Shaping a Minibinder Around a Target Tyrosine

A tyrosine, with its broad ring and polar tip, sits beside a proline on a helix of the target, a THUMP domain-containing protein from Sulfolobaceae. The binder is a helical protein of 76 residues. All structures and binding outcomes here are computational estimates, and none has been measured.

Target sequence: MNSYPKVILTTGNNKGRKCAAEVLNRVIPYDENARVEEEVRNVISVYSKLDPLTLYGLLRSAPPSSAFKIFPLMTTTGADAKEAIKEGIITLENKKIQKFYVECYKRGGEINCRELEIGIGMGMRGKGTVNYTDPDSVLFINVMRNFIGLSVLKKGQEKLSASTLKLNI

Starting binder: NEEKAFKILSKITGKEQKVQRKINKLKKELAESDDPKIKKKLKKAKKKRKKLIFEFADVADENGLFPGEELKKAAE

Co-folded model of the target and the binder:
């Protein structure tokens, strides 16, 4: 099996198995071949024929009780910093995002998050401005063991807790 | 807005999940008895679920959340 997952979710401590079951139950009716794996502790991946944004919508409309954050992986690359930086810049340009920041998470991978953050920031000079307070969007990067996943969401849209429902979006 | 749209999607999801539980119960009953009345109820429940999925997909599409066509195909 060599396909990349479409969505990453984080869970409460030691809730990976419970969250995986809840996610699978939500997705199976729409893709009977869906799989959910716990990649590292408290981080689960959803494998499905469905588009990342479709999965995001399905899961956000019936959030798993143990899920903390959700990342639809709109773009994936191999575990290569240059490739991830290039794809991050392309993604921000294609979506015409002018105010942004990068938030990078290590989820078992070894690629340096600061290298990705700096590289994308430098590559976006003259095209956009880093803004932590009032961004148009946030570029989320999840560094996995064998690949890097990229998600563009509005600030707060990665959260599945009650606090996400209180956000003005 | 997006918050209102997801509240609507959540409500439709609640209805769809209730129908899915009924489908699961009817499938179990059908496995124990090859009863034509149970088959008829199951077919009706599946049709209701499909209608709810189409409604869900239409709301998502109308509000620019994600294209609904993929879910409609999965429901057919």
């Amino acid at each position: 099996m060599n396909s990349y997952p479409k969505v990453i979710l984080t869970t409460g401590n030691n809730k990976g198995r419970k969250c995986a079951a809840e996610v699978l139950n939500r997705v199976i009716p729409y893709d009977e071949n869906a799989r959910v794996e716990e990649e590292v502790r408290n981080v689960i991946s959803v494998y499905s024929k469905l588009d990342p944004l479709t999965l995001y919508g399905l899961l956000r409309s019936a959030p798993p009780s143990s899920a903390f954050k959700i990342f639809p992986l709109m773009t994936t690359t191999g575990a290569d910093a240059k490739e991830a930086i290039k794809e991050g810049i392309i993604t921000l340009e294609n979506k015409k995002i002018q105010k942004f920041y990068v938030e990078c998470y290590k989820r078992g991978g070894e690629i340096n998050c600061r290298e990705l953050e700096i590289g994308i920031g430098m590559g976006m000079r003259g095209k956009g401005t880093v803004n932590y307070t009032d961004p148009d969007s946030v570029l989320f990067i999840n560094v996995m063991r064998n690949f890097i996943g990229l998600s563009v969401l509005k600030k707060g849209q990665e959260k599945l807790s009650a606090s996400t429902l209180k956000l003005n979006i | 807005n997006e918050e209102k749209a997801f509240k609507i999607l959540s409500k439709i999801t609640g209805k769809e999940q209730k129908v899915q539980r009924k489908i699961n119960k009817l499938k179990k009953e059908l496995a124990e008895s090859d009863d034509p009345k149970i088959k008829k109820k199951l077919k009706k429940a599946k049709k209701k679920r499909k209608k709810l999925i189409f409604e869900f997909a239409d709301v998502a599409d109308e509000n620019g959340l994600f294209p609904g066509e993929e879910l409609k195909k999965a429901a057919e």

At the start, binder Ile53, Leu71 and Ala74 surround that tyrosine, Tyr30, while binder Phe56 and Phe66 lie along the target helix spanning Leu53 to Ser61. Each round is compared with the parent sequence, the best design up to that point.

Round 1 makes the substitutions E16L and K73E, and computed binding goes up. On the binder's first helix, Glu16 gives up a salt bridge to target Arg26, and the leucine settles against Pro29 and Tyr30, rings that plausibly suit a nonpolar partner. Binder position 73 stays off the interface. The pose also shifts: binder Gln20 reaches target Ile28, Pro29 and Glu32, while Glu2 and Phe6 lose contacts. Both substitutions enter the parent sequence.

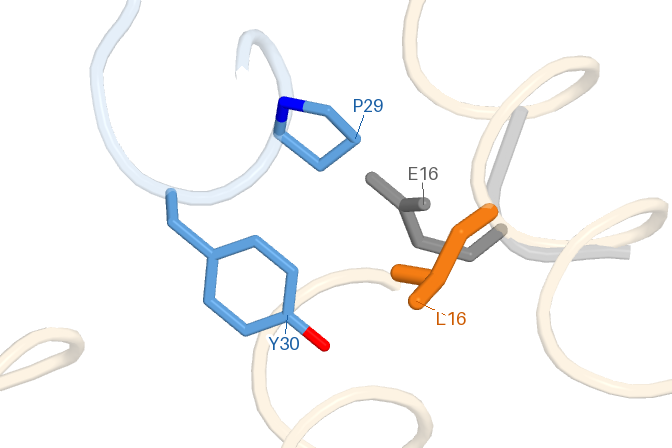
E16L beside target Pro29 and Tyr30, with the old binder laid onto the new pose; in close-ups, old side chains are gray, new ones orange and target residues blue. Only one of the repeated predictions is pictured each time, with dashes for its possible hydrogen bonds; the text follows the consensus of the predictions, so the two can differ.

Round 2 combines E2D, R49A and F56L, and ranks far lower, with no reliable placement of the binder. On the second helix, the parent's Arg49 lies against target Pro29 and pairs with Glu32, a charge interaction alanine cannot make. Binder Phe56 covers target Leu58, Ser61 and Ala62, whereas Glu2 has no lasting partner. The lost salt bridge is a plausible cause, though it is not isolated.

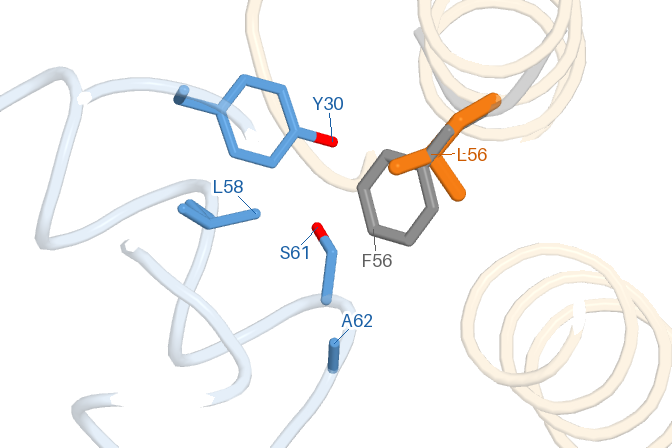
F56L laid onto the earlier pose, with target Tyr30, Leu58, Ser61 and Ala62.

With Q17E and I53F in round 3, predicted affinity is much lower and the binding mode is uncertain. In the parent sequence, Gln17 touches target Asn25 and Ile53 touches Tyr30. Either the new charge or the bulkier ring could disturb this patch.

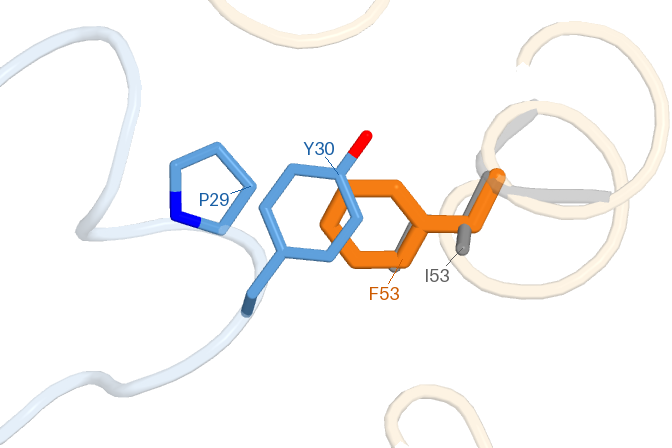
I53F laid onto the earlier pose, near target Pro29 and Tyr30.

Round 4 introduces N24M and D61E, and comes out ahead in the prediction. Neither original residue holds a contact. Afterward, binder Met24 only grazes target Glu32 and binder Glu61 remains free, so the contacts do not explain the gain. Both are carried forward.

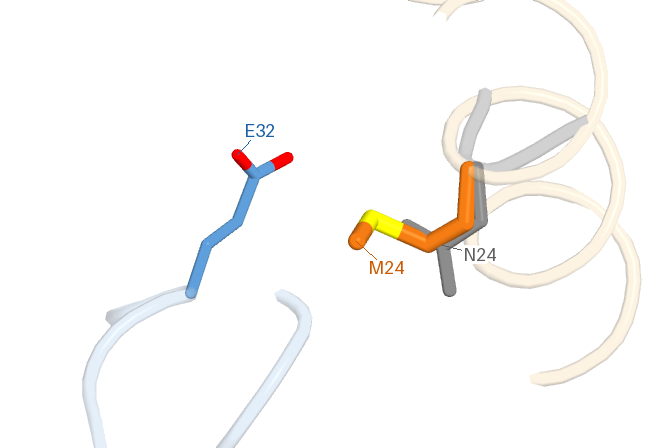
N24M beside target Glu32.

Round 5 pairs Q20E with F66N, which is predicted to be strongly deleterious, and no dependable pose emerges. Binder Gln20 hydrogen-bonds to target Glu32, which a glutamate would probably repel. In the binder's loop, Phe66 covers target Gly57, Leu58 and Leu167, a nonpolar surface that a small amide seems ill suited to bury.

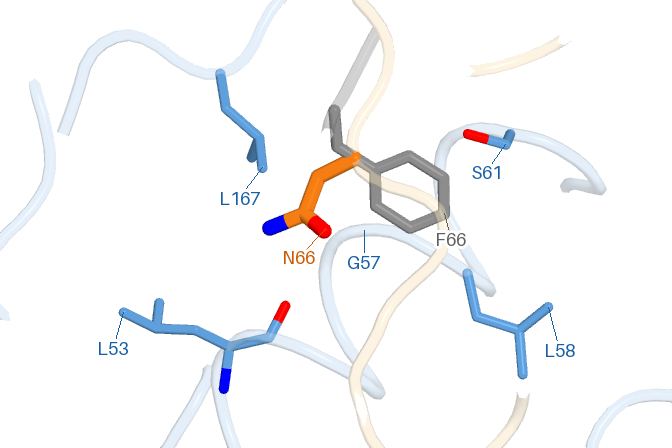
F66N laid onto the earlier pose, with target Leu53, Gly57, Leu58, Ser61 and Leu167.

In round 6, S10R, K43E and A74I together are predicted to be neutral. Binder positions 10 and 43 engage nothing before or after. On the third helix, Ile74 firms up alanine's faint contacts with target Tyr30, Lys49 and Leu50, and binder Gln17 gains a hydrogen bond to target Arg26. The extra contact brings no net benefit, and the parent sequence stands.

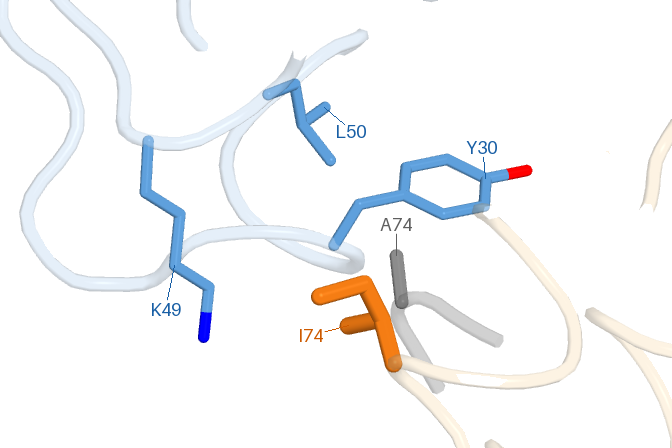
A74I among target Tyr30, Lys49 and Leu50.

Round 7 brings E2L, I53F and L71E, and computed binding goes down sharply as the binder adopts a different pose. Its Phe53 extends beyond target Tyr30 to Thr54, Gly57 and Leu58. However, Glu71 loses the leucine's hold on target Tyr30 and Thr54, and Leu2 loses the contact with target Leu165. Placing a carboxylate at a largely nonpolar contact is probably costly, and the ring may also displace its neighbors.

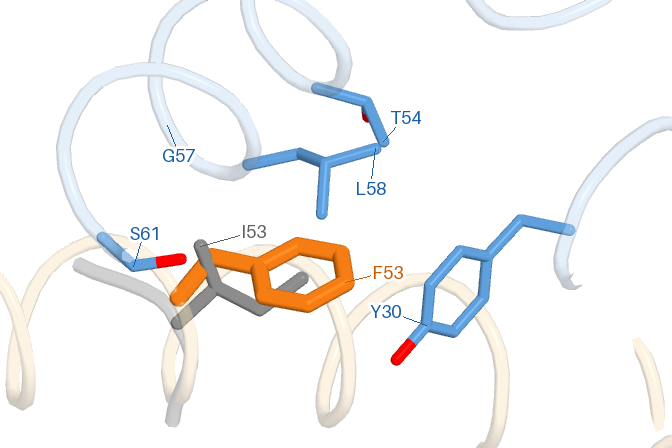
I53F with target Tyr30, Thr54, Gly57, Leu58 and Ser61, the old binder laid onto the new pose.

The round 8 variant, L65P with F66T and E70Q, falls far behind in the prediction. Binder position 65 trades contact with target Leu165 for a faint touch on Gly57. Binder Thr66 hydrogen-bonds to the Gly57 backbone but no longer reaches Leu58 or Leu167. Binder Gln70 keeps the bond to target Thr54 and adds one to Asp51. The new hydrogen bonds apparently fail to repay the lost nonpolar cover or any strain from the proline.

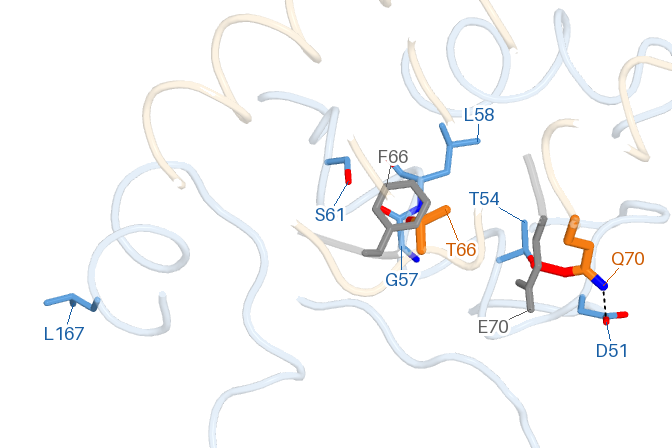
F66T and E70Q with target Asp51, Thr54, Gly57, Leu58, Ser61 and Leu167.

Round 9 makes F6N, L9F and E70D, and ranks lower. Binder Phe6 rests on target Ser61, Pro63 and Leu165, whereas asparagine only skims Ser61 and Leu165. Phe9 touches target Ser61 as the leucine does. Binder Asp70 still bonds to target Thr54 but brings its charge near Asp51, and binder Gln17 and Phe56 each lose a contact. Thinner packing and repulsion may both contribute.

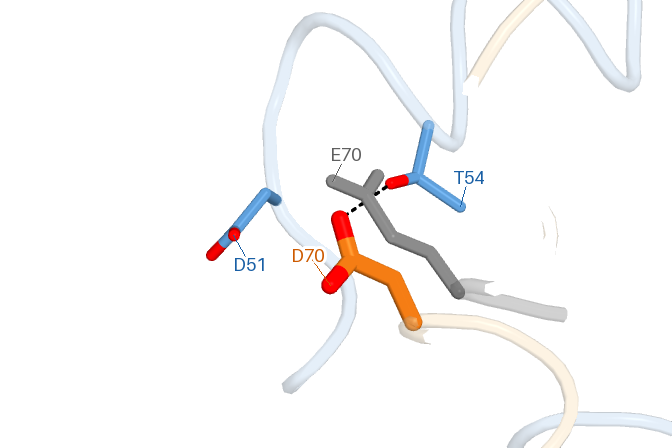
E70D beside target Asp51 and Thr54.

For S10R, Q17M and F56L in round 10, predicted affinity is higher. Binder Arg10 reaches target Ala62, which the serine does not, and Met17 extends from target Asn25 to Arg26, plausibly using its flexible, nonpolar chain. Binder Leu56 only brushes target Tyr30 and Leu58, so the larger ring appears dispensable here, which strengthens the suspicion about R49A in round 2. All three join the parent sequence.

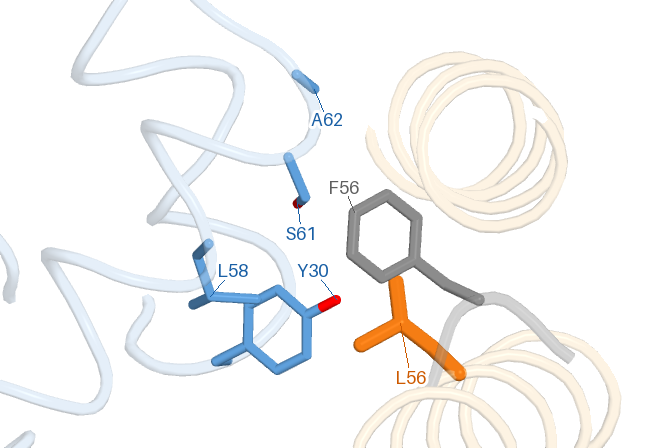
F56L with target Tyr30, Leu58, Ser61 and Ala62.

Round 11 applies R49K, I53V and L65Q, and computed binding goes down steeply. Binder Lys49 preserves the salt bridge to target Glu32 and adds a bond to the Pro29 backbone, Val53 still meets target Tyr30, and position 65 is unengaged either way. Binder Leu71 gains target Leu50, while Glu2 loses target Thr164. These modest differences leave so large a drop unexplained.

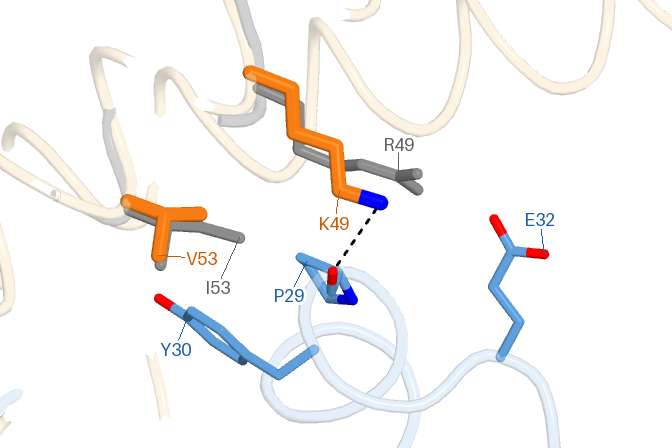
R49K and I53V near target Pro29, Tyr30 and Glu32.

Round 12, with F6Y, R10N and L56P, ranks far lower and yields no trustworthy complex. The parent's Phe6 and Arg10 touch target Ser61 and Ala62, respectively. Its Leu56 contributes little contact but lies within the second helix, which proline could distort.

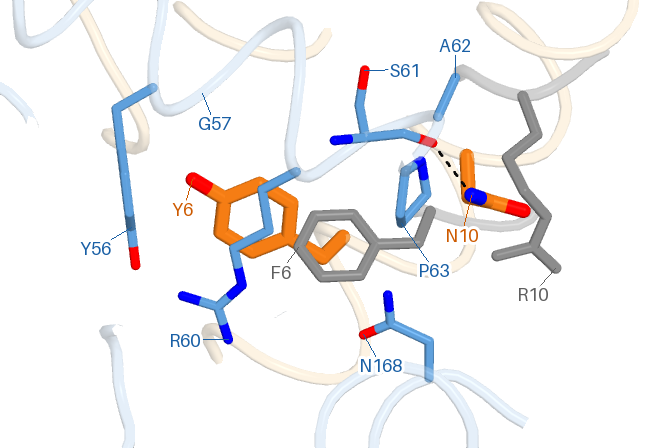
F6Y and R10N with target Tyr56, Gly57, Arg60, Ser61, Ala62 and Pro63.

The round 13 set, F6Y, E70P and A74I, is predicted to be deleterious. In an altered pose, binder Tyr6 leaves target Ser61 and hydrogen-bonds to Arg60, while Ile74 adds target Leu50 to its Tyr30 contact. Binder Pro70 touches target Leu53 and bonds to Thr54 through its backbone, but loses the glutamate's contacts with Leu50 and Asp51. That loss may outweigh the relief of charge repulsion.

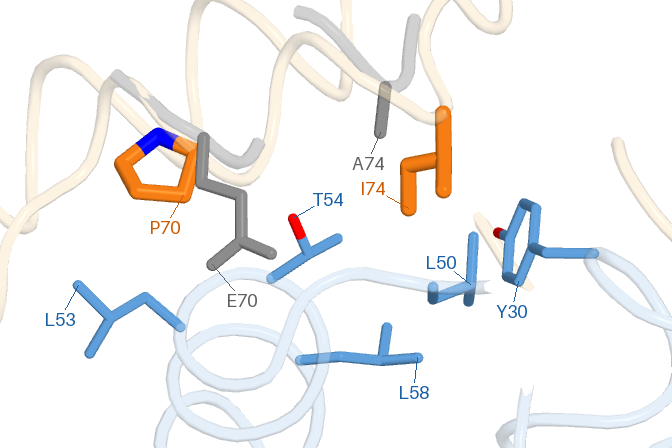
E70P and A74I with target Tyr30, Leu50, Leu53, Thr54 and Leu58, the old binder laid onto the new pose.

In round 14, R49D and I53L come out far behind in the prediction, without a credible pose. Aspartate replaces the binder's positive partner for target Glu32 with a like charge, and leucine changes the shape presented to target Tyr30. Repulsion is the simpler explanation, although shape may matter too.

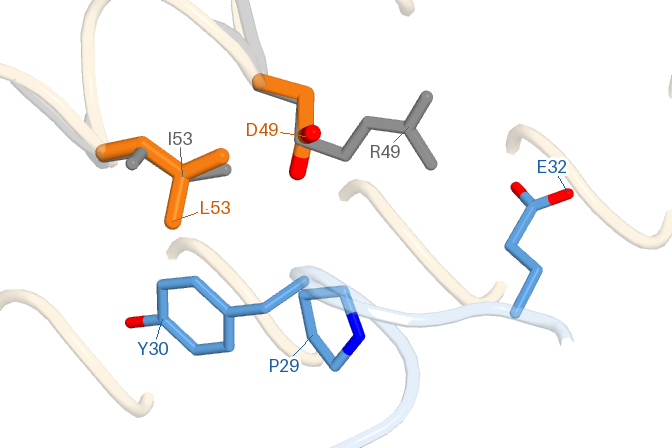
R49D and I53L laid onto the earlier pose, near target Pro29, Tyr30 and Glu32.

Round 15 combines E2Q, L65E and L71A; predicted affinity is much lower and the binder's position is unresolved. The parent's Glu2 touches target Thr164, and its Leu65 has no regular partner. Its Leu71 spans target Tyr30, Thr54 and Leu58, so alanine probably leaves a gap between two target helices.

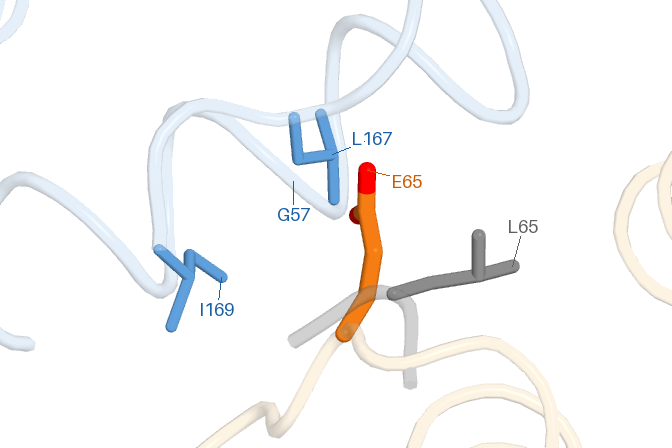
L65E laid onto the earlier pose, near target Gly57, Leu167 and Ile169.

With E3F and E70I in round 16, computed binding goes down substantially. Binder position 3 remains off the interface. Binder Glu70, despite the nearby charge of target Asp51, hydrogen-bonds to that residue's backbone and to Thr54. Isoleucine can make neither side-chain bond and only grazes the area, and binder Ala74 loses target Tyr30. This suggests that position 70 is a polar anchor.

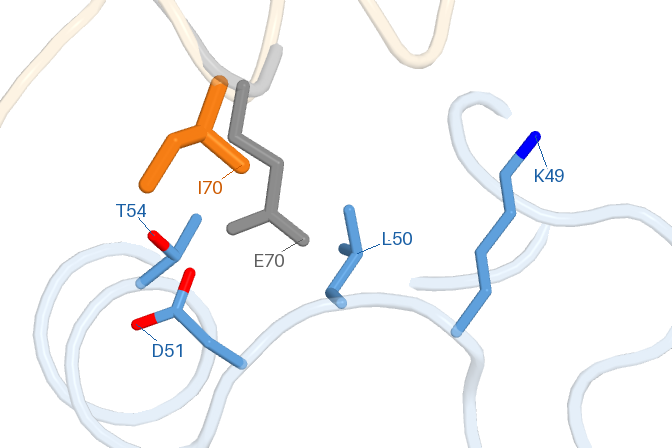
E70I with target Lys49, Leu50, Asp51 and Thr54.

Round 17 makes K40A, G68V and A74I, and ranks higher. Binder positions 40 and 68 have no lasting target contact in either form. Ile74 meets target Tyr30 as alanine does, and binder Pro67 gains target Leu53. Valine may restrain the loop, and isoleucine offers more nonpolar surface, but A74I also appears in neutral and deleterious sets, so the credit remains shared. All three are kept.

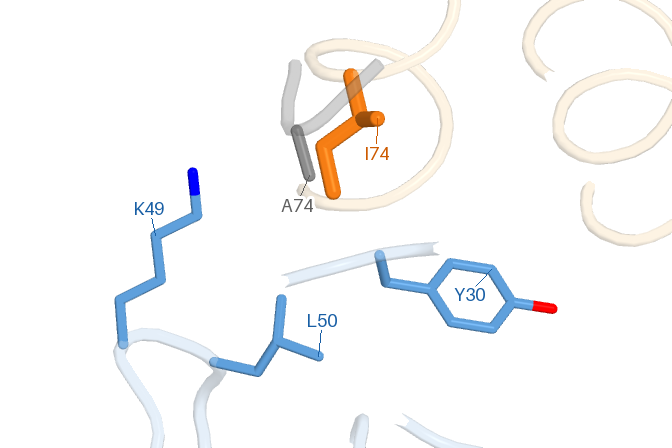
A74I near target Tyr30, Lys49 and Leu50.

Round 18 introduces R10N, F66Y and I74R, which are predicted to be strongly deleterious and leave the pose in doubt. Asparagine shortens the binder's reach toward target Ala62, tyrosine adds a hydroxyl to the ring covering target Gly57 and Leu58, and arginine puts a charge beside target Tyr30. Each makes a nonpolar contact more polar or less complete, and any could be responsible.

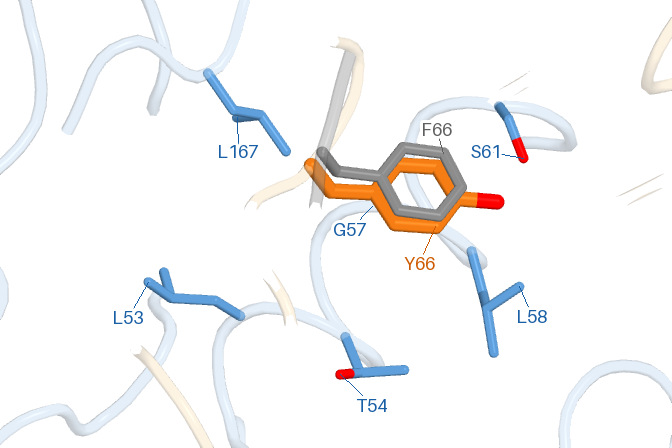
F66Y laid onto the earlier pose, with target Leu53, Thr54, Gly57, Leu58, Ser61 and Leu167.

The best design is therefore that of round 17, which ranks far higher than the start and has a confidently predicted interface. It carries S10R, E16L, Q17M, N24M, K40A, F56L, D61E, G68V, K73E and A74I.

Final binder: NEEKAFKILRKITGKLMKVQRKIMKLKKELAESDDPKIKAKLKKAKKKRKKLIFELADVAEENGLFPVEELKEIAE

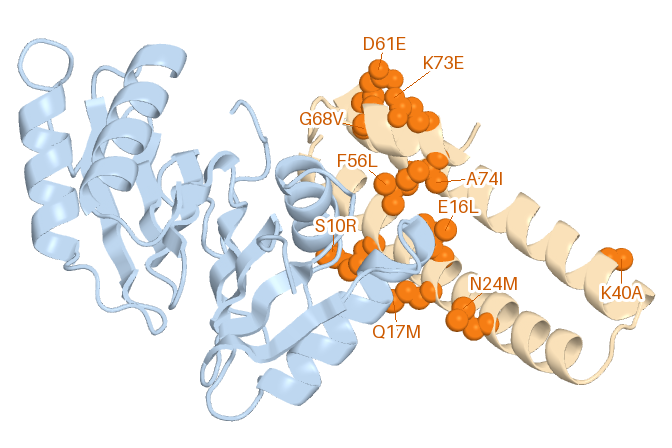
The whole final complex, with the target pale blue, the binder pale orange and side chains that differ from the start as orange spheres.

Because substitutions come in groups, the preferences at single positions are inferences. The predictions favor aliphatic side chains around target Pro29 and Tyr30, supplied by binder Leu16, Ile53, Leu71 and Ile74, with Met17 alongside on target Asn25 and Arg26. They favor phenylalanine at binder position 66 over target Gly57 and Leu58, and binder Phe6, Leu9 and Arg10 along target Ser61 and Ala62, while leucine suffices at position 56. At the polar edges, they favor binder Arg49 and Lys27 for salt bridges with target Glu32, Gln20 for a hydrogen bond to it, and Glu70 for bonds to target Thr54 and the Asp51 backbone.

The predictions argue against acidic residues facing target Glu32, charged residues at binder positions 71 and 74, a smaller side chain at 71, polar replacements for Phe66, nonpolar ones for Glu70 and proline within the binder's helices. Even conservative replacements for binder Ile53 appear only in variants that rank far lower, so the predictions favor keeping its shape against target Tyr30.